# Designing an antibody Fv against a DUF5640 domain-containing protein

The target, a DUF5640 domain-containing protein from Bacteroidales (residues unprefixed): MSAVKKFGFLFLLTATMLAIPGCNKEENIVGTWSGYDPIEEISYTYTFNADGSYTLTGTEKGYNGNDGSVEFARFSEFGNYTFSKESSYLTMTGEKGVEVYKATISDKTLILSGIDVFITLTKQ

The starting Fv (heavy chain H: and light chain L:, each numbered sequentially): VH: EVQLVESGGGLVQPGGSLRLSCAASGFTDDIPVLHWVRQAPGKGLEWVASILPELGLTSYADSVKGRFTISADTSKNTAYLQMNSLRAEDTAVYYCARPEIRVGSGSGGGRYNGFFYWGQGTLVTVSS VL: DIQMTQSPSSLSASVGDRVTITCRASQSGRVTVAWYQQKPGKAPKLLIYSNTNLQSGVPSRFSGSRSGTDFTLTISSLQPEDFATYYCQQHRRLPWTFGQGTKVEIK

Here is the predicted structure of the unmutated complex.
């Protein structure tokens, strides 16, 4: 089965949702959010689409295992998300697994709070 | 001032149970995460369990899985460690701890920064 | 799990000495280290987070550094109040793991 058939069906449902103006908390996470952690030297750009898809791009600091020198690596990730405004759960399901955060939105700030880490982002 | 206060330690026989509490006060944010760390007499620090109360997410060290349960009551800003089937090697001072949360200004990011806040600990002694 | 191997287990030093304590991580990537000071009967105190960042209120004689999998805590000029046990901790992701500690004693 091709991804085009599944994507086409999802696109139709998504297009219908985008054509209806409305306020709900799931739409409040929709958009592009970026952040940079100068202490860990990690950059993040999250895009949450109204169709329930997301992308993540960024850079992070690493170290060469052979000589210990600093290496910066680019990363990108995509998948599907759900967001529950009642619980503030953001669940992201990507190729590398599932991540769960509390997603707190205040004005143009998005905070993703996990058990291991939190990430602060600003809406673009 | 920000405070973490442990309570509930004491002397218990092997196989017994205790429930520890960690009351948080003076924090201006939600309880983001809370950790239990223990230290056996004359030994180093060992992480025991963590909770993110808003989501009910928990994690445990292998040494305590199946015997200890971490929980929280966000309305009381209090976390708990239920310790069952206690063993002599569980004898330790139990600390609750949490990281400092920093939010960068402008387009900045933030992360958990090591454990800045600690209680003073509560002693659990497991002995016949 | 990321293991932190701390050395030395103890050292003797005099006031004014430069003291260096090392932790080695079991892997090279996605490791971030904090350093703690602990005095007898007290809770640990955070000194350094994210390898090199001095916690607010901690004297500038404390510093942290990283080279590959080796993380170092340095006390540039030891003071009487610095005789304590020091721990490193991996704090990037669970499970949190501590080094076994370094006791700094008066010579």
């Amino acid at each position: 089965m091709s991804a085009v058939k599944k994507f086409g069906f999802l696109f139709l449902l998504t297009a219908t949702m985008l054509a209806i103006p409305g306020c709900n908390k799931e739409e409040n996470i929709v958009g592009t959010w970026s952040g940079y952690d100068p202490i860990e030297e990690i950059s993040y750009t999250y895009t949450f689409n109204a169709d329930g898809s997301y992308t993540l791009t960024g850079t992070e600091k690493g170290y060469n295992g052979n000589d210990g020198s600093v290496e910066f690596a680019r990363f990108s990730e995509f998948g599907n998300y759900t967001f529950s405004k009642e619980s503030s759960y953001l669940t992201m399901t990507g190729e590398k697994g599932v991540e769960v955060y509390k997603a707190t939105i205040s004005d143009k700030t998005l905070i993703l709070s996990g058990i291991d880490v939190f990430i602060t982002l600003t809406k673009q | 001032e920000v405070q973490l206060v442990e309570s509930g330690g004491g002397l218990v026989q092997p196989g017994g149970s205790l429930r520890l509490s960690c009351a948080a006060s003076g924090f201006t944010d939600d309880i983001p995460v809370l950790h239990w760390v223990r230290q056996a007499p004359g030994k180093g620090l060992e992480w025991v369990a963590s909770i993110l109360p808003e989501l009910g997410l928990t994690s445990y060290a292998d040494s305590v899985k199946g015997r200890f349960t971490i929980s929280a009551d966000t309305s009381k800003n209090t976390a708990y460690l239920q310790m069952n089937s206690l063993r002599a090697e569980d004898t330790a001072v139990y600390y609750c701890a949490r990281p400092e949360i920093r939010v960068g200004s402008g387009s900045g990011g933030g992360r958990y920064n090591g454990f800045f806040y600690w209680g003073q600990g509560t002693l659990v002694t497991v002995s016949s | 799990d990321i293991q932190m191997t701390q050395s030395p287990s103890s050292l003797s030093a005099s006031v004014g000495d430069r003291v260096t304590i090392t932790c080695r991580a079991s892997q090279s990537g996605r490791v971030t280290v904090a350093w703690y000071q602990q005095k007898p009967g007290k809770a640990p105190k955070l000194l350094i987070y994210s390898n090199t960042n001095l916690q607010s209120g901690v004297p500038s004689r404390f510093s942290g550094s990283r080279s590959g999998t080796d993380f170092t805590l340095t006390i540039s000029s030891l003071q009487p109040e610095d005789f304590a046990t020091y721990y490193c901790q991996q704090h990037r992701r669970l499970p949190w793991t501590f080094g076994q500690g370094t006791k700094v004693e008066i010579k």

Nothing was measured in a lab: all structures were computed, and each effect was judged from the predicted interface.

## 1. H:Arg102 and L:Asn53

With the starting Fv as template, this mutant had leucine in place of H:Arg102, which grazed Phe118, and proline in place of L:Asn53, which lay against Ile39. The pair was predicted to be neutral and was not kept. The pose shifted, leucine found no steady partner and proline only brushed Ile39, suggesting that neither original contact was essential.

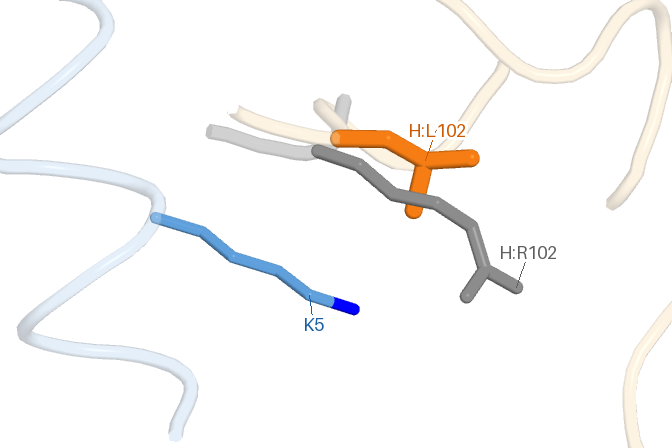
Leucine in place of H:Arg102 with target Lys5, showing the old side chain in gray, the new in orange and the target in blue. Here and below, any dashes link polar atoms that lie close in one sampled model; the text goes by what most predictions agree on, which may be fewer bonds.

## 2. H:Glu54 and H:Arg111

Arginine went in place of H:Glu54, which formed a salt bridge with Lys102, and lysine in place of H:Arg111, which touched Glu40 and Val117 and hydrogen-bonded to Tyr44. The mutant ranked lower. In a shifted pose, lysine paired with Glu40 but missed Tyr44, and H:Arg54 lost contact. Either loss could have mattered.

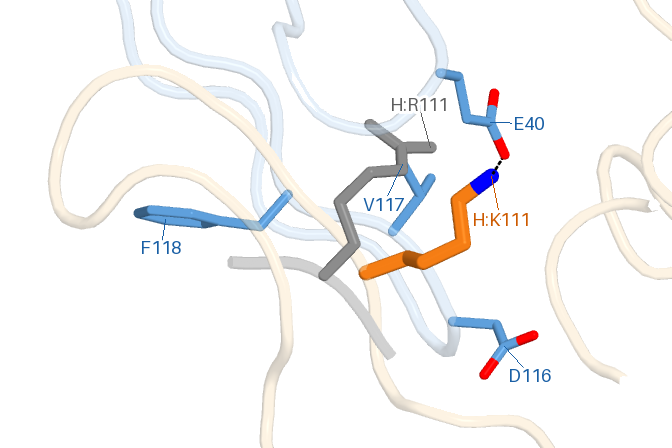
Lysine in place of H:Arg111, with Glu40 and Val117.

## 3. H:Leu52, H:Arg111 and L:Arg93

This mutant carried methionine in place of H:Leu52, which rested on Gly114 and Ile115, glutamine in place of H:Arg111, and alanine in place of L:Arg93, which skimmed Asp116. It scored below the template. The pose moved, with methionine keeping leucine's partners and alanine meeting Lys96 and Gly97. Glutamine, like lysine, missed Tyr44, hinting that arginine's long reach was useful.

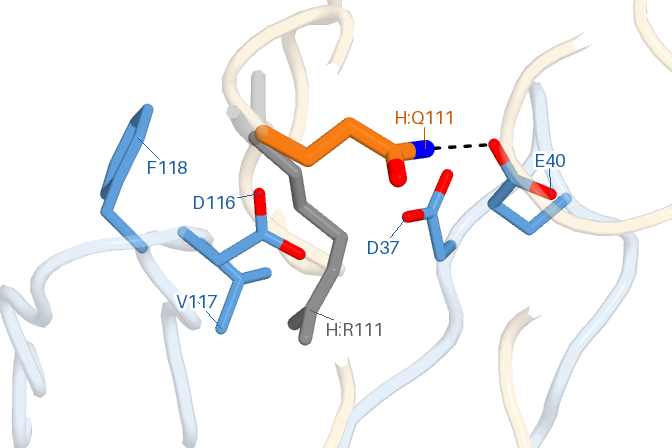
Glutamine in place of H:Arg111, with Glu40 and Val117.

## 4. H:Glu54, H:Tyr112 and L:Ser50

Here lysine stood in place of H:Glu54, phenylalanine in place of H:Tyr112, and arginine in place of L:Ser50. The tyrosine had hydrogen-bonded to the Gly114 backbone and covered Ile115 through Phe118; the serine had hydrogen-bonded to Glu40.

The mutant ranked level with the template, which stayed. In a new pose, H:Lys54 was disengaged and phenylalanine held only Asp116. A salt bridge from L:Arg50 to Glu40 may have offset those losses.

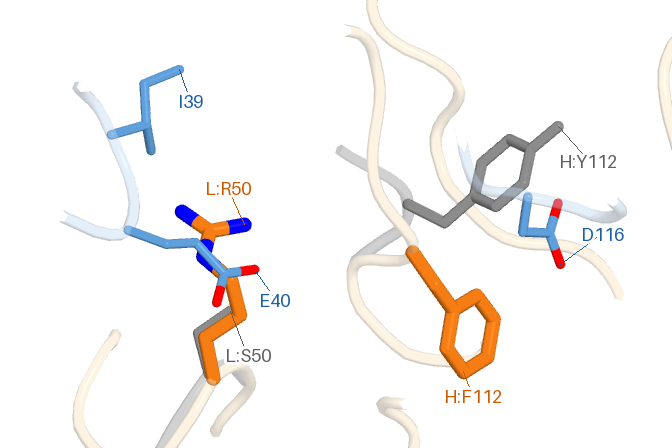
Phenylalanine in place of H:Tyr112 and arginine in place of L:Ser50, with Ile39, Glu40 and Asp116.

## 5. H:Glu54 and L:Asn53

Valine was put in place of both H:Glu54 and L:Asn53, the partners of Lys102 and Ile39. By the model, this mutant was less likely to bind. Neither valine held the target. Both contacts had weakened or vanished in neutral mutants too, so their loss did not fully explain the drop.

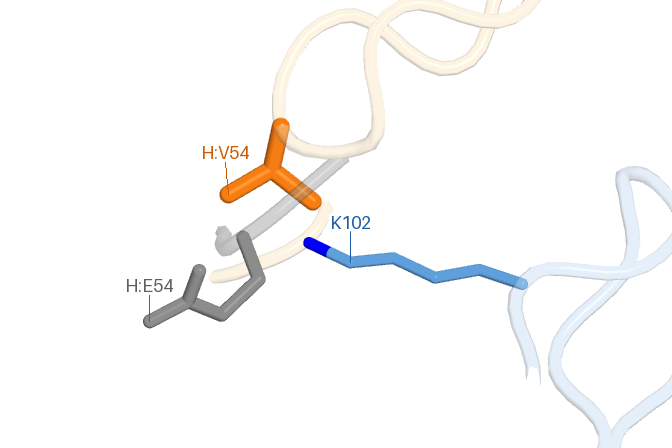
Valine in place of H:Glu54, with Lys102.

## 6. L:Arg92

The sole mutation was isoleucine in place of L:Arg92, which formed a salt bridge with Glu60. It was predicted to be deleterious. Isoleucine had no lasting contact, and the pose changed, pulling heavy-chain residues off Tyr89, Val100 and Tyr101. That rearrangement may have mattered more than the charge itself.

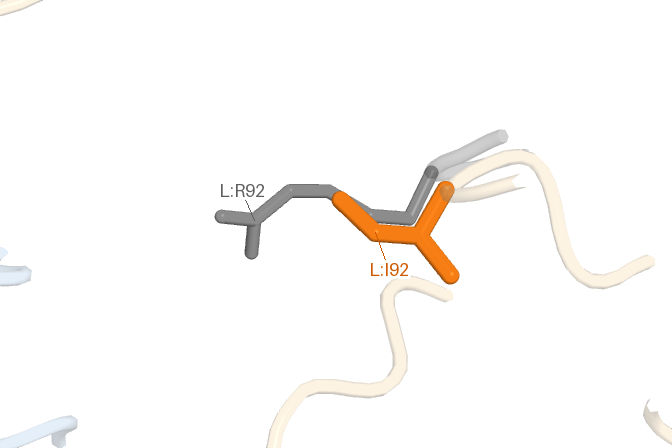
Isoleucine in place of L:Arg92, with no target residue near enough to draw.

## 7. H:Val33 and L:Thr32

Tyrosine went in place of H:Val33, which touched Ile115, and histidine in place of L:Thr32, which touched Glu40. The result ranked lower. Tyrosine added a hydrogen bond to the Gly114 backbone, but histidine made only glancing contacts, and H:Gly109 lost its backbone bond to Tyr36. The larger rings may have forced the accompanying change of pose.

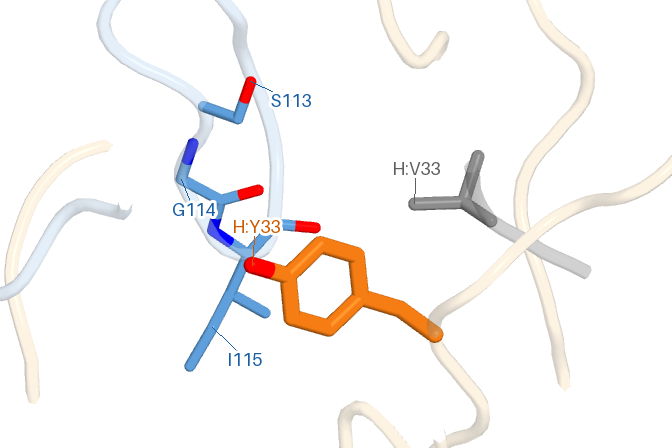
Tyrosine in place of H:Val33, with Gly114 and Ile115.

## 8. H:Gly109 and L:Arg92

This mutant had asparagine in place of H:Gly109, whose backbone bonded to that of Tyr36, and tyrosine in place of L:Arg92, the partner of Glu60. It scored below the template. Asparagine hydrogen-bonded to Tyr36 and Thr120, while tyrosine merely grazed Asp116. Side-chain bonds were perhaps a poor substitute for backbone pairing with a target strand.

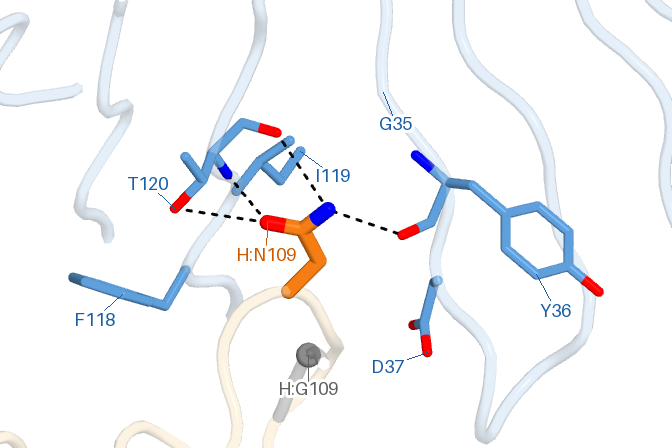
Asparagine in place of H:Gly109, with Tyr36 and Thr120.

## 9. H:Tyr112

Phenylalanine in place of H:Tyr112, which spanned Gly114 to Phe118, now appeared alone. The mutation was predicted to be deleterious. The pose shifted and only Asp116 remained in contact, so the hydroxyl probably helped seat the ring. The other mutations in mutant 4 had apparently masked this cost.

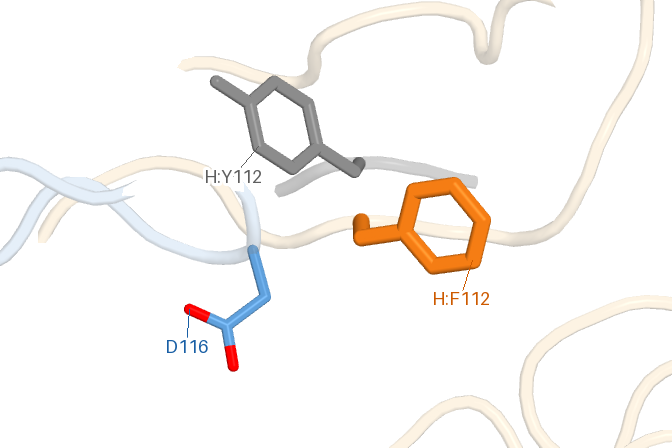
Phenylalanine in place of H:Tyr112, with Asp116.

## 10. H:Leu52, H:Leu55 and H:Tyr112

Isoleucine stood in place of both H:Leu52 and H:Leu55, and leucine in place of H:Tyr112. H:Leu52 and H:Tyr112 had lain along the Gly114 loop, and H:Leu55 against Tyr89, Tyr101 and Lys102. The mutant ranked lower. In an altered pose, both isoleucines packed less widely, and leucine, like phenylalanine, kept only Asp116, again suggesting a need for tyrosine.

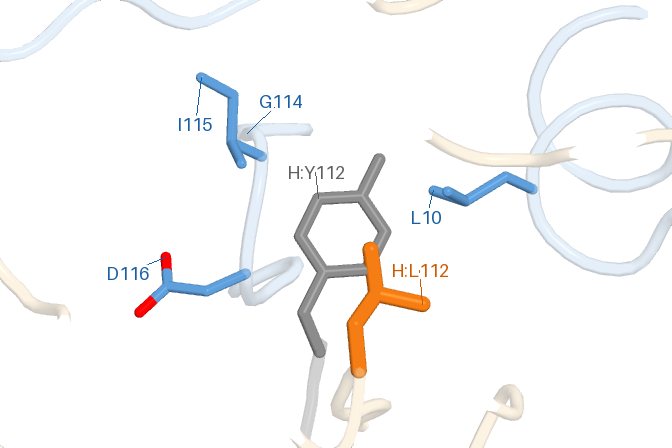
Leucine in place of H:Tyr112, with Gly114, Ile115 and Asp116.

## 11. L:Arg92 and L:Leu94

Tyrosine in place of L:Arg92, which paired with Glu60, came with arginine in place of L:Leu94, which touched Ile115 and Asp116. This mutant scored above the template and replaced it.

Tyrosine had no steady partner, so the Glu60 bridge from this position was dispensable. Arginine lay against Ile115, as L:Trp96 now did too. Better enclosure of that hydrophobic side chain may have helped, though neither mutation was tested alone.

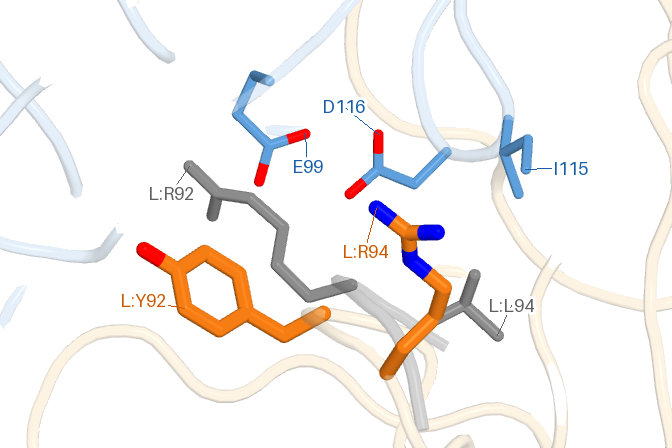
Arginine in place of L:Leu94 and tyrosine in place of L:Arg92, with Ile115 and Asp116.

## 12. H:Gly110 and L:Thr32

The new template received arginine in place of H:Gly110, backbone-bonded to Phe118, and glutamate in place of L:Thr32, beside Glu40. The model made this mutant less likely to bind. Arginine kept the bond and leaned on Phe118, but the pose moved and H:Ile101 lost that ring. Glutamate left Glu40, plausibly through charge repulsion.

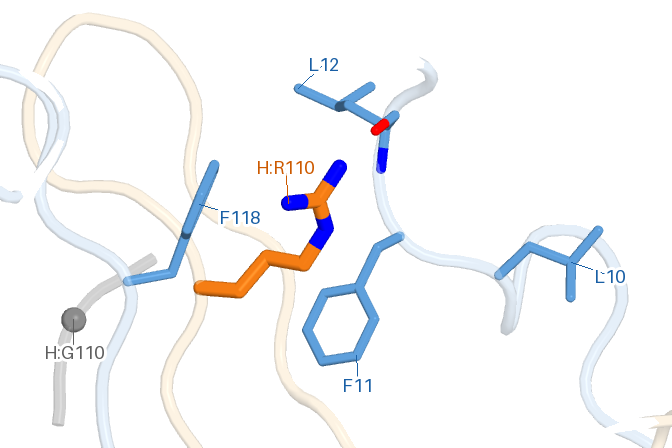
Arginine in place of H:Gly110, with Phe118.

## 13. H:Tyr112 and L:Asn53

Asparagine went in place of H:Tyr112, which here covered Asp116 through Phe118, and glutamate in place of L:Asn53, next to Ile39. The pair ranked lower. Glutamate still touched Ile39, whereas the small, polar asparagine lost hold of the target, making it the likelier cause.

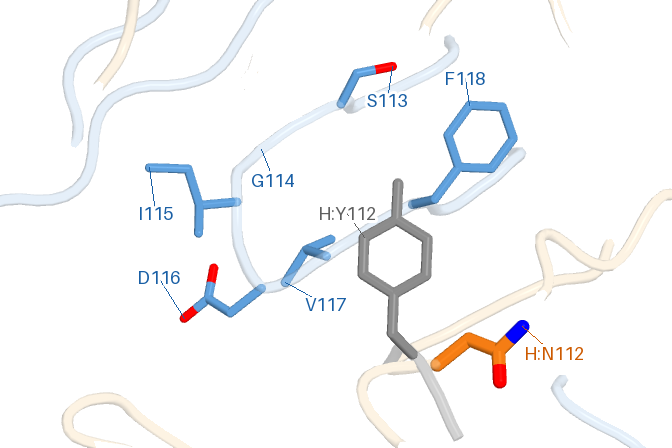
Asparagine in place of H:Tyr112, with Asp116, Val117 and Phe118.

## 14. H:Ser107

Tyrosine stood in place of H:Ser107, which skimmed the target around Tyr36 and Thr120. Predicted to be neutral, it was not carried forward. The ring settled on Pro38 and H:Val103 reached Phe118, so this position seemed to tolerate bulk without profiting from it.

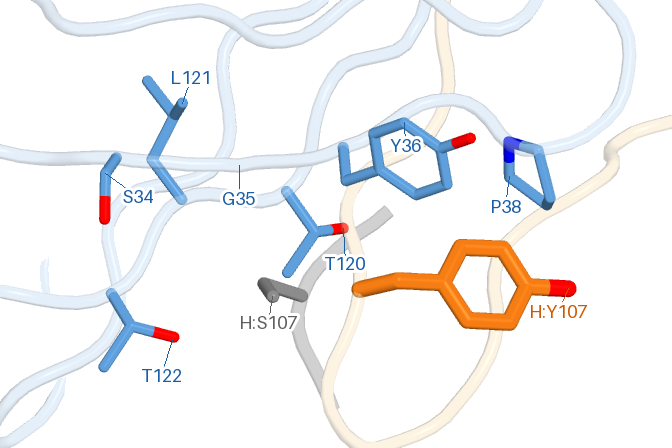
Tyrosine in place of H:Ser107, with Tyr36, Pro38 and Thr120.

## 15. L:Gly29

This mutant had tyrosine in place of L:Gly29, which had no steady target partner. The mutation was predicted to be beneficial and entered the template. The ring lightly touched Gly62, Tyr63 and Gly65. It may have extended the interface onto unused surface, although such faint contacts were only a partial explanation.

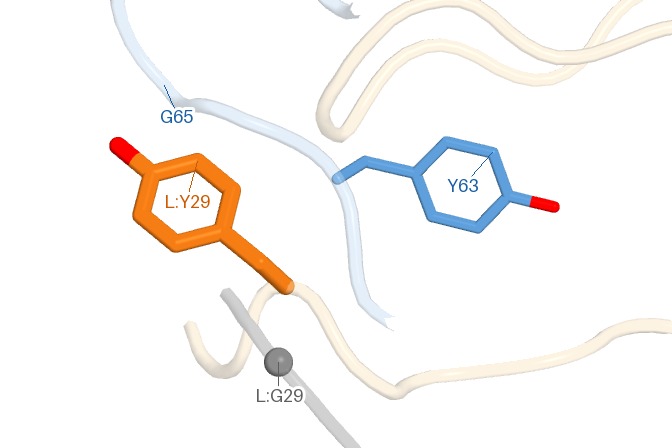
Tyrosine in place of L:Gly29, with Tyr63 and Gly65.

## 16. H:Leu55, H:Gly108 and L:Arg30

Valine went in place of H:Leu55, which touched Tyr89 and Lys102; serine in place of H:Gly108, backbone-bonded to Thr120; and lysine in place of L:Arg30, salt-bridged to Glu60. The mutant ranked higher and became the template.

Valine kept the packing but lost a backbone bond to Tyr89, and lysine preserved the bridge. Serine retained Thr120, packed against Gly35 and Tyr36, and bonded to the Tyr36 backbone through both its main chain and its hydroxyl. Linking these target strands plausibly helped, but the mutations were not separated.

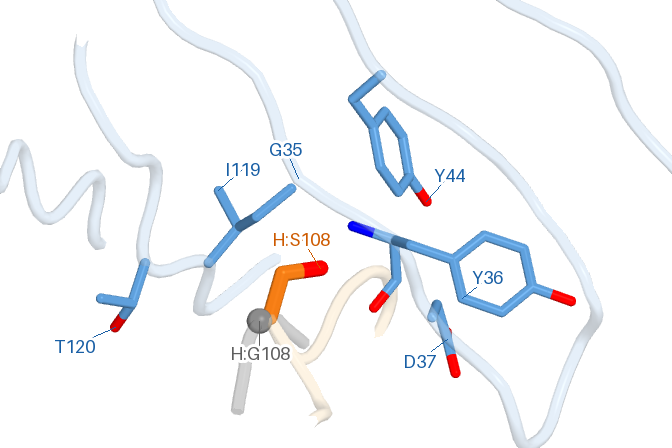
Serine in place of H:Gly108, with Gly35, Tyr36 and Thr120.

## What the predictions favored

Mutant 16 was the best overall, ranking far above the start with a confidently predicted interface. It carried H:Val55, H:Ser108, L:Tyr29, L:Lys30, L:Tyr92 and L:Arg94.

Its sequence: VH: EVQLVESGGGLVQPGGSLRLSCAASGFTDDIPVLHWVRQAPGKGLEWVASILPEVGLTSYADSVKGRFTISADTSKNTAYLQMNSLRAEDTAVYYCARPEIRVGSGSSGGRYNGFFYWGQGTLVTVSS VL: DIQMTQSPSSLSASVGDRVTITCRASQSYKVTVAWYQQKPGKAPKLLIYSNTNLQSGVPSRFSGSRSGTDFTLTISSLQPEDFATYYCQQHYRRPWTFGQGTKVEIK

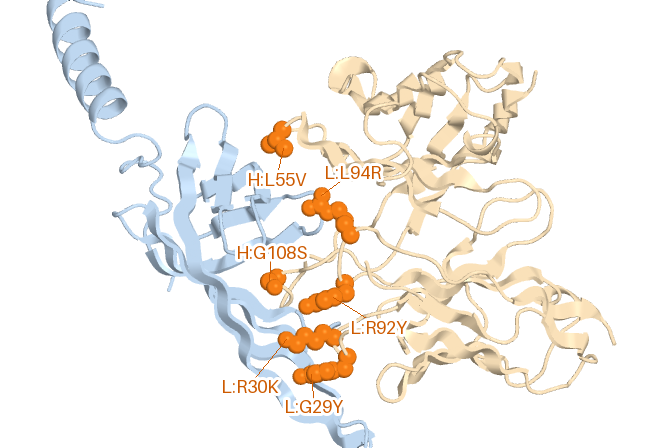
The final complex, with the target pale blue, the binder pale orange and the changed side chains as orange spheres.

The predictions favored a binder that enclosed the target's Gly114 to Val117 loop. Tyrosine at H:112 was best supported, since every replacement lost packing and phenylalanine alone ranked lower. H:Val33, H:Leu57 and L:Trp96 gave Ile115 nonpolar neighbors, while L:Arg94 both touched Ile115 and, in the final model, paired with Asp116.

Along the target strands, the favored design used small residues for backbone pairing: H:Ser108 with Tyr36 and Thr120, and H:Gly110 with Phe118. Around them, complementary charges joined H:Arg111 to Glu40, H:Arg102 to Asp37, L:Lys30 to Glu60 and H:Glu54 to Lys102. An aromatic ring at L:29 reached Gly62 and Tyr63.

The predictions argued against replacing H:Tyr112 or putting isoleucine at L:92. More tentatively, because these mutations came in groups, they disfavored replacing H:Arg111 or enlarging H:Val33, H:Gly109, H:Gly110 or L:Thr32.